The binder covers a strand face of the toxin HicA, where isoleucine, phenylalanine, cysteine and valine lie among arginines, and reaches onto an adjoining loop and an acidic helix.

Target sequence: MSGKLPILSSKEVISILNKLGFEVIRQKGSHLFLRHGDGRCTVVPVHANKDIGRGLLKRILDEISMPRDEFLKLVK

Starting antibody Fv: VH: QITLKESGPTLVKPTQTLTLTCTVSGFSLTGANINWIRQPPGKALEWLGVIHSDDRKRYNAAFMSRLTITKDNSKNQVVLTMNNMDPVDTATYYCARAVVIDGALMFIYWGQGTLVTVSS VL: DIQMTQSPSSLSASVGDRVTITCKASQDIFFFLAWYQQKPGKAPKLLIYDATNRLTGVPDRFSGSGYGTDFTFTISSLQPEDIATYFCQQLYKFPFTFGQGTKLEIK

Structure prediction before any mutation:
């Protein structure tokens, strides 16, 4: 197993963020803004189920302080 | 009426451990997060860390090695512990409650602050 | 960490003047910015949240604008009670960093 981050749709990423306690607080254009009750926030682009690339996913994980290995367990 | 009040020593010697207590009233710690923020004299505020309603904590990485935040819900107290104090740690220390309303994170409720001087 | 740079560091203005203070973030913080007023010996008082929204009870002479990295705080007509130091704070990423402040004085 390469250990690479997966390519996921925007819907899949938002679903995982919702399960982690993040809620959509605003949409501006093609971007959703999500915030957790503990103050963390992140921004997800939403383009008709278009995939989220590995680079952008890495940024989202960094913004929510989610270790890559812990995230990989969630997507199995 | 929501209030927060910091208490503890005002003078600490270098290398000693600082312990400050934030006593809250008018709300329950089981539904709140409490932040610690300090302000060195004449300088910018520095966010130190937070303890949430569920006891999860987040610390500023610059202080993480010597900072601990704990709480006792039954006593309405949040405790800041900072090890190995140095004169550069001289500051006014605040506890503050941040709230999330309609997705906005707001630092509305602050204690009056307590000045801690670190010197020989 | 996201650095917040305020300008100017101090200014003097007359009662009735329009006062403008700016805050620049070292990276995109979108709208996640607050403005505070702090008087000597007191804790900061929140005035503006999410860059543009006045907190309930804050006079309408106080306003904020901006998005991304460049933010502006305005007092439309300076009053004597507005003598204070004003700070911005970003609320996008931990640690929630503050600007160094702007001291406002009346001439």
């Amino acid at each position: 197993m390469s250990g690479k981050l997966p390519i996921l749709s925007s819907k899949e990423v938002i679903s995982i963020l919702n399960k982690l306690g993040f809620e959509v607080i605003r949409q501006k254009g093609s971007h959703l803004f999500l915030r957790h009750g503990d103050g963390r926030c992140t921004v997800v682009p939403v383009h008709a189920n278009k995939d989220i690339g590995r680079g952008l996913l890495k940024r989202i994980l960094d913004e929510i302080s989610m270790p890559r290995d812990e995230f990989l367990k969630l997507v199995k | 009426q929501i209030t927060l009040k910091e208490s503890g020593p005002t003078l600490v010697k270098p290398t000693q451990t600082l312990t400050l207590t934030c006593t809250v009233s008018g709300f329950s710690l089981t539904g709140a997060n409490i932040n610690w923020i300090r302000q060195p004299p004449g300088k910018a505020l520095e966010w130190l860390g937070v303890i949430h309603s569920d006891d999860r904590k987040r610390y500023n990485a610059a202080f993480m090695s010597r900072l601990t935040i704990t709480k006792d819900n039954s006593k309405n107290q949040v405790v800041l512990t900072m090890n190995n104090m140095d004169p550069v740690d001289t500051a006014t220390y605040y506890c503050a409650r941040a709230v999330v309303i309609d997705g906005a994170l707001m630092f509305i409720y602050w204690g009056q602050g307590t000045l801690v001087t670190v010197s020989s | 960490d996201i650095q917040m740079t305020q300008s100017p560091s101090s200014l003097s203005a007359s009662v009735g003047d329009r006062v403008t203070i700016t805050c620049k973030a070292s990276q995109d913080i979108f709208f996640f910015l607050a403005w505070y007023q702090q008087k000597p010996g007191k804790a900061p008082k929140l005035l503006i949240y999410d860059a543009t929204n006045r907190l309930t009870g804050v006079p309408d002479r106080f306003s904020g604008s901006g998005y991304g990295t460049d933010f502006t705080f305005t007092i439309s007509s300076l009053q004597p009670e507005d003598i204070a130091t004003y700070f911005c704070q970003q609320l996008y990423k931990f640690p929630f960093t503050f600007g160094q402040g702007t001291k406002l004085e009346i001439k």

Binder residues are labeled heavy or light and numbered sequentially along each chain. All structures and binding outcomes here are computed predictions rather than measurements.

## Trial 1: heavy 52, light 92

The predicted outcome of heavy p.His52Leu + light p.Tyr92Arg is no real change in binding. Leucine rests on target Asp38 as histidine does. Arginine turns a hydrogen bond to target Glu63 into a salt bridge and keeps Cys41 but loses Val43, perhaps an even trade. The starting design remains the baseline.

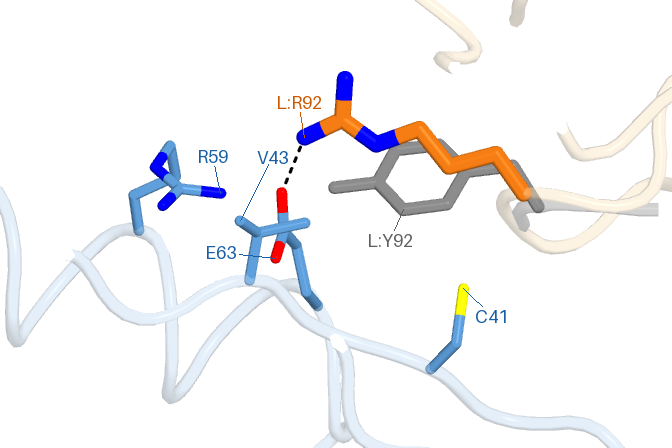
Light p.Tyr92Arg, old side chain gray and new orange, with target Cys41, Val43 and Glu63 in blue. Each close-up shows one of several predicted models, with close polar atoms joined by dashes; the text follows the consensus of the predictions, so the two can differ.

## Trial 2: heavy 104

Grafting heavy p.Ala104His onto the baseline leaves its modeled grip unchanged. Neither side chain makes lasting contact with the target, and alanine stays.

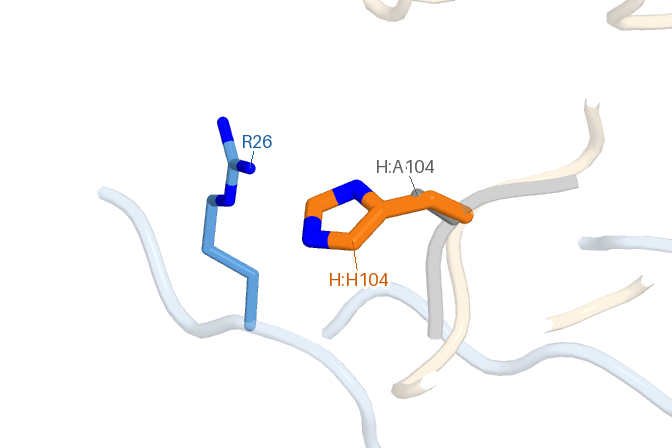
Heavy p.Ala104His with target Arg26.

## Trial 3: heavy 105, light 93

Modeled here is heavy p.Leu105Gly + light p.Lys93Asp, which appears to impair binding. Glycine gives up leucine's packing against target Gly39, while aspartate puts a negative charge beside target Glu63, where lysine was. Either lost packing or repulsion could explain the result, and both mutations are dropped.

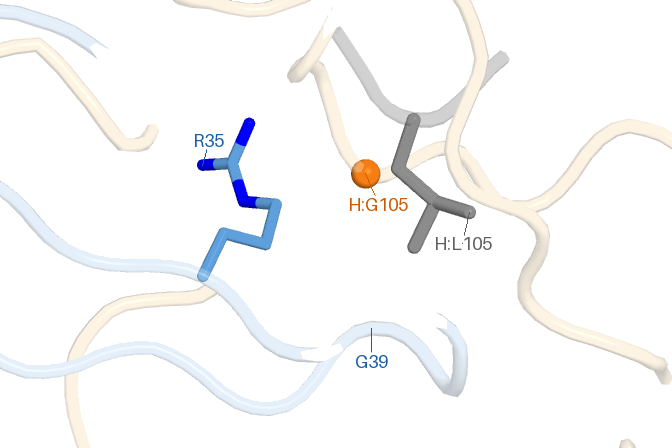
Heavy p.Leu105Gly with target Arg35 and Gly39.

## Trial 4: heavy 52, light 30

All told, the heavy p.His52Gln + light p.Phe30Leu variant is predicted to bind far more weakly. In the baseline, histidine meets target Asp38 and phenylalanine covers target Phe33 and Val43. The variant cannot be placed reliably, so its contacts offer no explanation, and it is discarded.

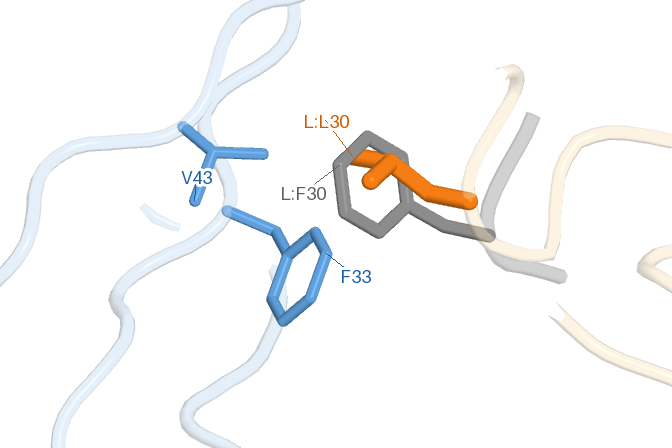
Light p.Phe30Leu with target Phe33 and Val43.

## Trial 5: light 30 and 32

Compared with the baseline, light p.Phe30Val + p.Phe32Leu is predicted to be far worse. The original rings together cover target Ile25, Phe33, Arg35, Cys41 and Val43. Smaller side chains plausibly leave this largely hydrophobic patch underfilled, though no dependable binding arrangement emerges to confirm it. Both rings stay.

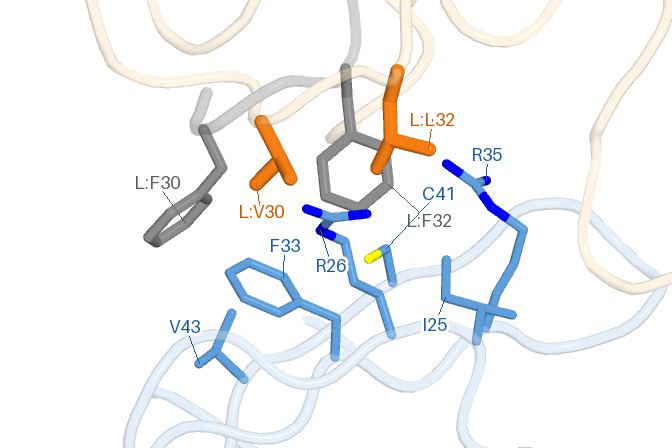
Light p.Phe30Val + p.Phe32Leu with target Ile25, Phe33, Cys41 and Val43.

## Trial 6: heavy 98, light 96

Against the target, heavy p.Ala98Ile + light p.Phe96Trp makes for a better predicted binder. The larger tryptophan settles on target Gly39, which phenylalanine only grazes, and heavy Arg58 gains packing against target Arg40. Heavy 98 has no stable target contact either way. Glycine leaves backbone accessible to a broad ring, but neither mutation is tested alone. Both enter the baseline.

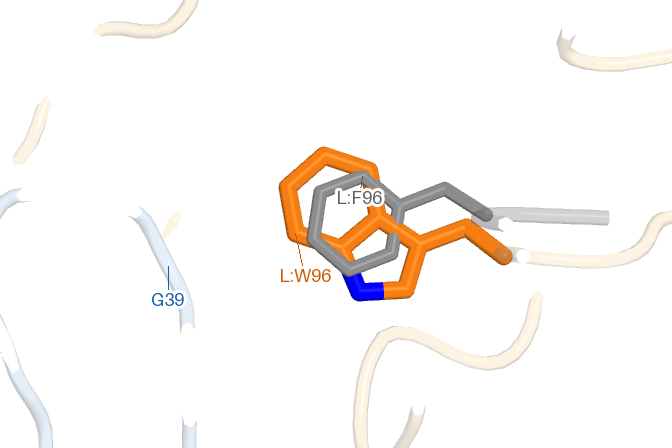
Light p.Phe96Trp with target Gly39.

## Trial 7: heavy 100 and 102

The computed outcome of heavy p.Val100Ile + p.Asp102Asn is a gain in binding. Isoleucine, one carbon larger, reaches target Arg35 and Gly37, where valine makes no lasting contact. Asparagine removes a charge but, like aspartate, has no stable partner here. Added packing is a plausible but unisolated cause, and both carry forward.

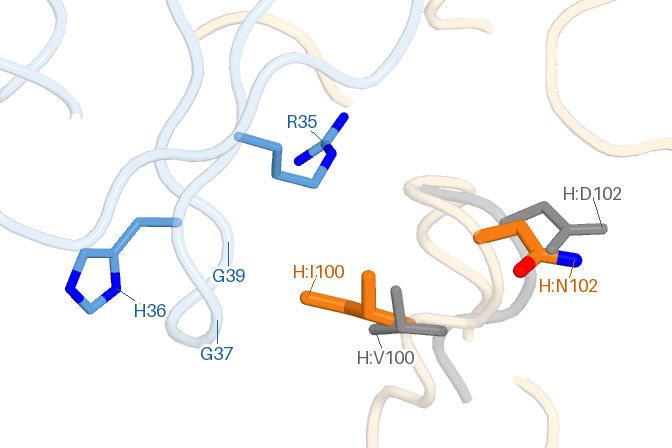
Heavy p.Val100Ile + p.Asp102Asn with target Arg35 and Gly37.

## Trial 8: heavy 58 and 103

Adding heavy p.Arg58Tyr + p.Gly103Trp to the baseline loosens its predicted grip. Tyrosine removes a like charge near target Arg40, and tryptophan adds packing on target Glu23, Ile25 and Arg35. However, heavy Asn33, heavy Ile100 and light Phe32 lose contacts with target Gly37, Arg35 and Ile25, respectively. The bulky ring may displace its neighbors. Neither mutation is kept.

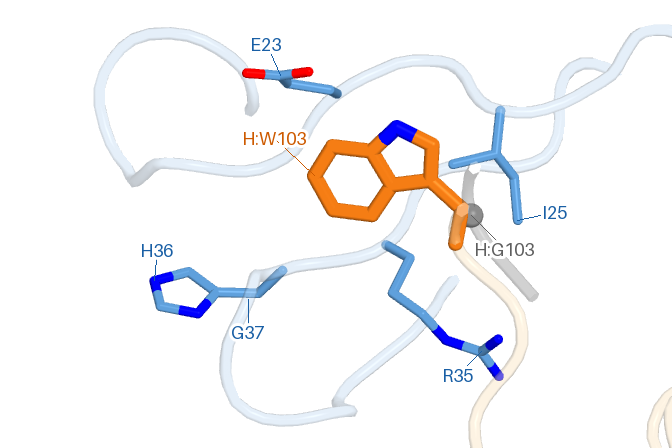
Heavy p.Gly103Trp with target Glu23, Ile25 and Arg35.

## Trial 9: heavy 52, light 92

Modeled on the current baseline, heavy p.His52Leu + light p.Tyr92Arg appears to impair binding severely. Leucine still meets target Asp38. Arginine forms its salt bridge with target Glu63, but now loses Cys41 as well as Val43. That may be why a previously neutral pair is rejected here.

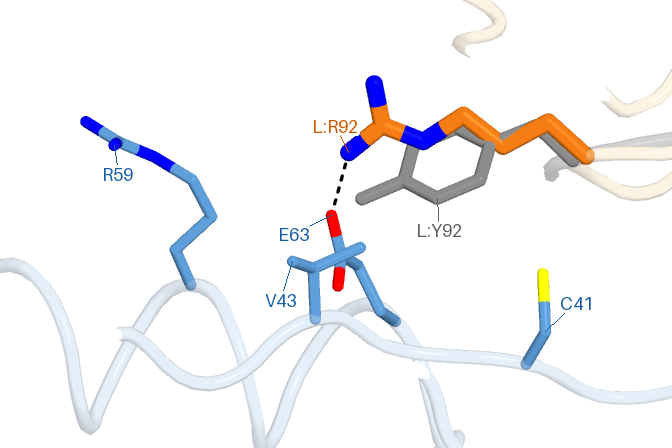
Light p.Tyr92Arg with target Cys41, Val43 and Glu63.

## Trial 10: light 92

The variant with light p.Tyr92Arg alone is predicted to bind far more weakly. Again, a salt bridge with target Glu63 replaces tyrosine's hydrogen bond and its packing on Cys41, Val43 and Glu63. This mutation suffices for a large loss, suggesting that charge pairing cannot replace the ring in this setting. Tyrosine stays.

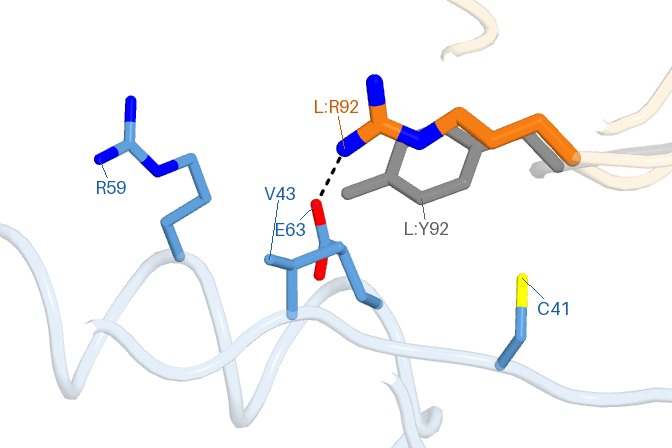
Light p.Tyr92Arg with target Cys41, Val43, Arg59 and Glu63.

## Trial 11: heavy 103

Relative to the baseline, heavy p.Gly103Pro is predicted to be better. Proline gives up glycine's backbone hydrogen bond to target Arg35 and only brushes the surface, but the binder shifts. Heavy His52 moves from target Asp38 to Arg40 and Ser65, heavy Asn33 moves from target Gly37 to Asp38, and heavy Arg56 loses its salt bridge to Asp38. Proline may stiffen the loop in a favorable shape, and it joins the baseline.

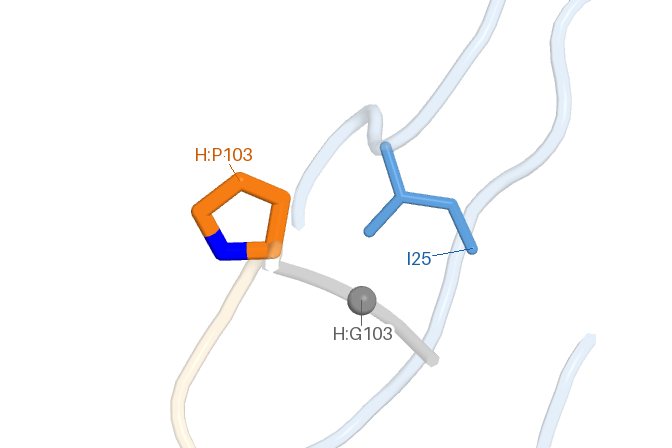
Heavy p.Gly103Pro with target Ile25.

## Trial 12: heavy 102, light 30

Against the target, heavy p.Asn102Tyr + light p.Phe30Asn makes for a worse predicted binder. Heavy Asn102 by now touches target Ile25 and hydrogen bonds to the Arg35 backbone; tyrosine trades both for target Glu23. At light 30, the small polar replacement keeps target Phe33 but loses Val43. Either loss could matter, and the pair is dropped.

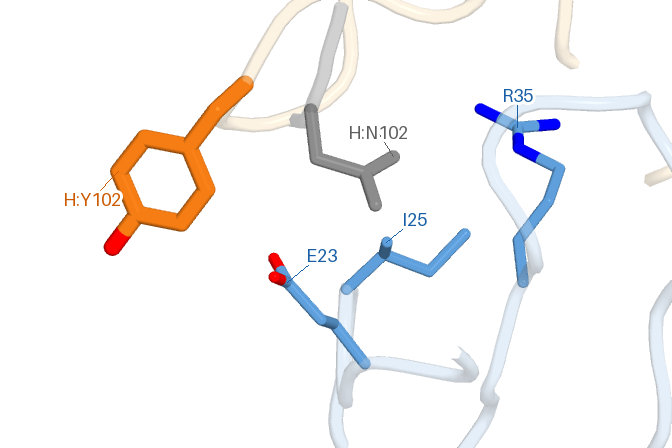
Heavy p.Asn102Tyr with target Glu23, Ile25 and Arg35.

## Trial 13: light 31 and 91

The expected outcome of light p.Phe31Gln + p.Leu91Ala is a large loss of binding. Glutamine retains target Phe33 but releases Ile25 and Arg26, while light 91 has only marginal contact either way. Heavy Ser53 also loses contacts with target Asp38, and light Lys93 its salt bridge to target Glu63. Lost aromatic coverage or weakened loop support may be responsible. The baseline stands.

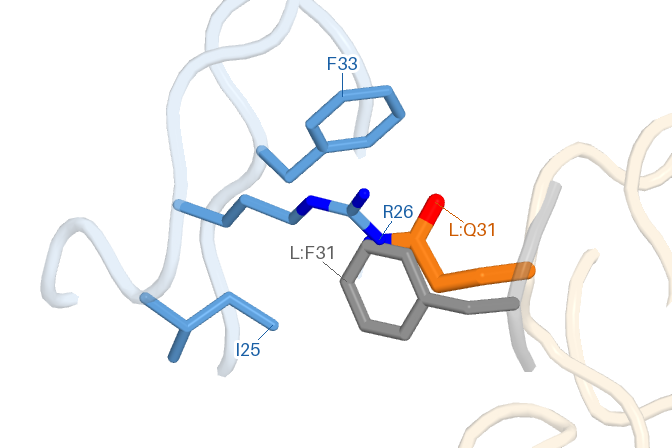
Light p.Phe31Gln with target Ile25, Arg26 and Phe33.

## Trial 14: heavy 33

Grafting heavy p.Asn33His onto the baseline loosens its modeled grip. Both residues lie against target Asp38, but heavy His52 loses target Arg40 and Ser65, and heavy Ser53 loses its backbone hydrogen bond to Asp38. The larger ring seems to unsettle the neighboring loop, so asparagine stays.

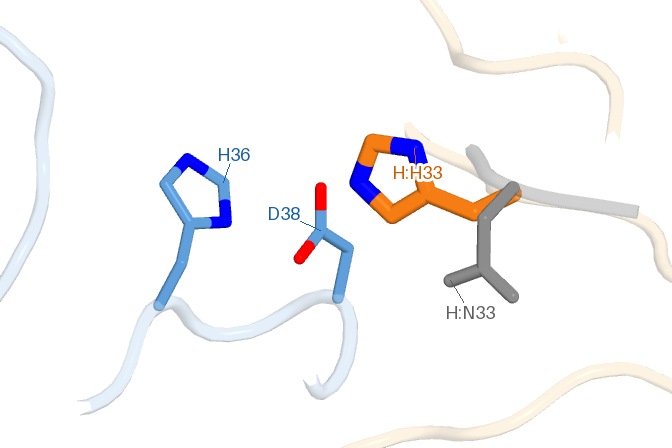
Heavy p.Asn33His with target His36 and Asp38.

## Trial 15: heavy 100, light 92

Modeled here is heavy p.Ile100Val + light p.Tyr92Arg, which appears to leave binding unaffected. Valine now matches isoleucine's contacts with target Arg35 and Gly37. Arginine loses target Val43, approaches the like-charged Arg59, and takes over the Glu63 salt bridge from light Lys93. Tyrosine no longer covers target Cys41 in this baseline, which may make it cheaper to replace. Neither mutation is adopted.

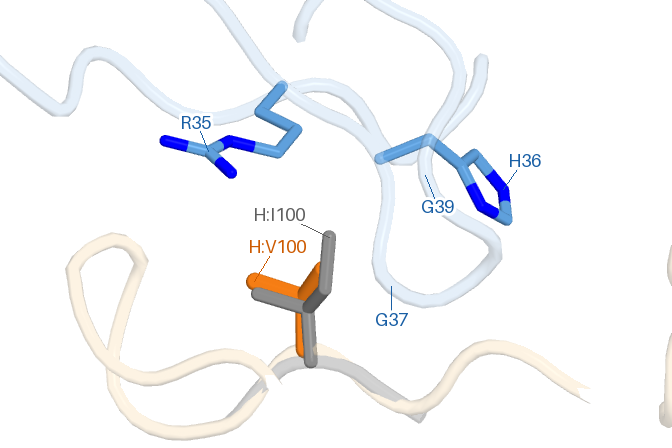
Heavy p.Ile100Val with target Arg35 and Gly37.

## Trial 16: heavy 102, light 32

All told, the heavy p.Asn102Thr + light p.Phe32Trp variant is predicted to bind more weakly. Threonine hydrogen bonds to target Glu23 instead of the Arg35 backbone, and tryptophan adds target Ile25 and Val43. Meanwhile heavy Asn33 loses target Asp38, and heavy His52 slips from target Arg40 and Ser65 back to Asp38. Local gains seem to cost the wider fit, and the pair is dropped.

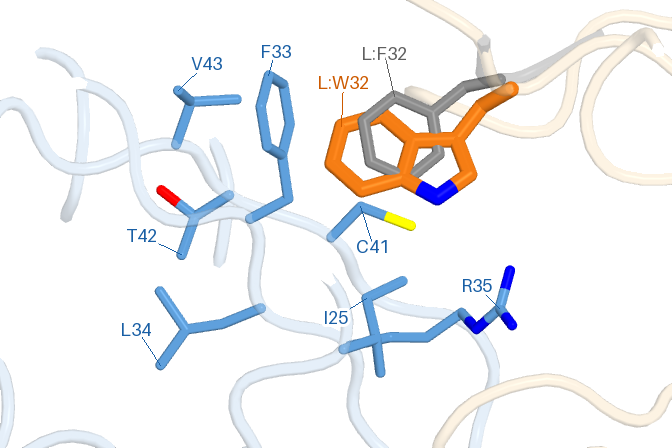
Light p.Phe32Trp with target Ile25, Phe33, Cys41 and Val43.

## Trial 17: heavy 52, light 92

Set against this baseline, heavy p.His52Leu + light p.Tyr92Arg is predicted to be equivalent. Leucine keeps target Arg40 but cannot hydrogen bond to Ser65. Arginine loses target Val43 and again replaces light Lys93 at Glu63. New contacts from heavy Arg56 to the target Ser65 backbone and from light Phe32 to target Ile25 may compensate. The baseline is retained.

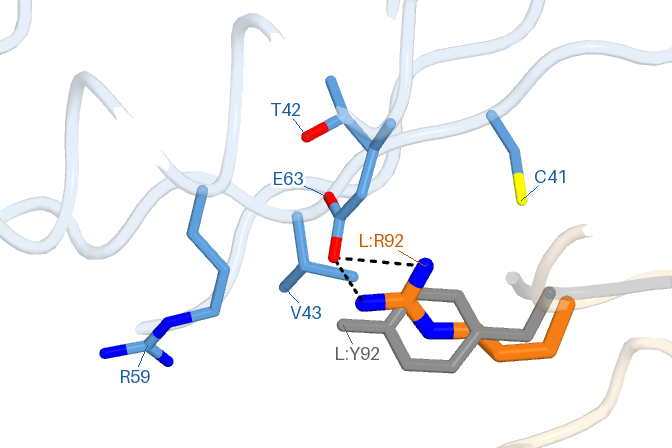
Light p.Tyr92Arg with target Val43, Arg59 and Glu63.

## Trial 18: heavy 53

Against the target, heavy p.Ser53Met makes for a worse predicted binder. Methionine lies against target His36 and Asp38 but forfeits serine's hydrogen bonds to Asp38. That carboxylate probably prefers a small polar partner, and serine stays.

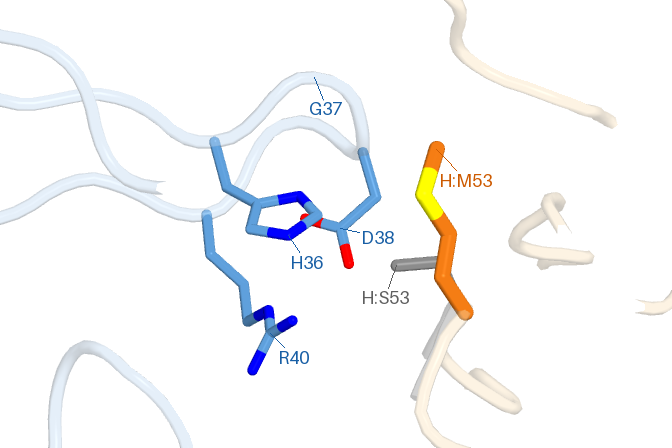
Heavy p.Ser53Met with target His36 and Asp38.

## What the predictions favor

The best design comes from trial 11 and is predicted to bind far better than the start. It carries heavy p.Ala98Ile + p.Val100Ile + p.Asp102Asn + p.Gly103Pro and light p.Phe96Trp.

Final sequence: VH: QITLKESGPTLVKPTQTLTLTCTVSGFSLTGANINWIRQPPGKALEWLGVIHSDDRKRYNAAFMSRLTITKDNSKNQVVLTMNNMDPVDTATYYCARIVIINPALMFIYWGQGTLVTVSS VL: DIQMTQSPSSLSASVGDRVTITCKASQDIFFFLAWYQQKPGKAPKLLIYDATNRLTGVPDRFSGSGYGTDFTFTISSLQPEDIATYFCQQLYKFPWTFGQGTKLEIK

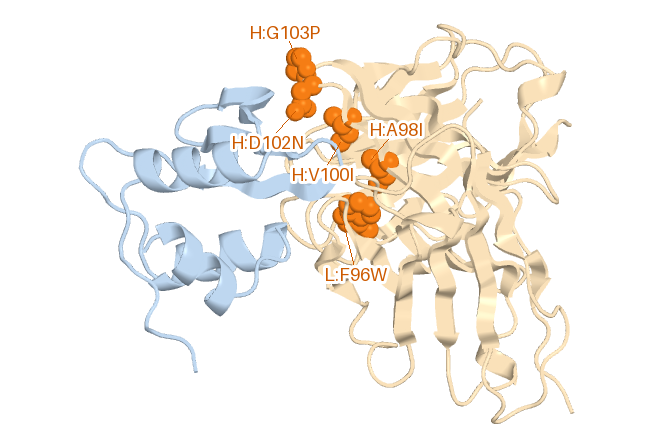
The final complex, target pale blue and binder pale orange, with mutated side chains as orange spheres.

The predictions favor phenylalanines at light 30, 31 and 32 over the target's hydrophobic strand face, light Trp96 on target Gly39, and light Tyr92 and Lys93 at target Glu63. Around target Asp38, they favor small polar heavy Asn33 and Ser53, with heavy Ile98 alongside. Target Arg35 and Gly37 suit a branched hydrophobic residue at heavy 100 and a hydrogen-bonding asparagine at heavy 102, with proline at heavy 103 apparently shaping the loop. Salt bridges complete the modeled interface: heavy Asp54, Arg56 and Arg58 pair with target Arg40, Glu70 and Asp62, respectively, and light Asp50 with target Arg35.

They argue against shrinking the light-chain aromatics, placing an acid beside target Glu63, or adding bulk that dislodges neighboring contacts, though much of this evidence comes from paired mutations. Arginine at light 92 is neutral at best and, depending on the baseline, very costly to predicted binding.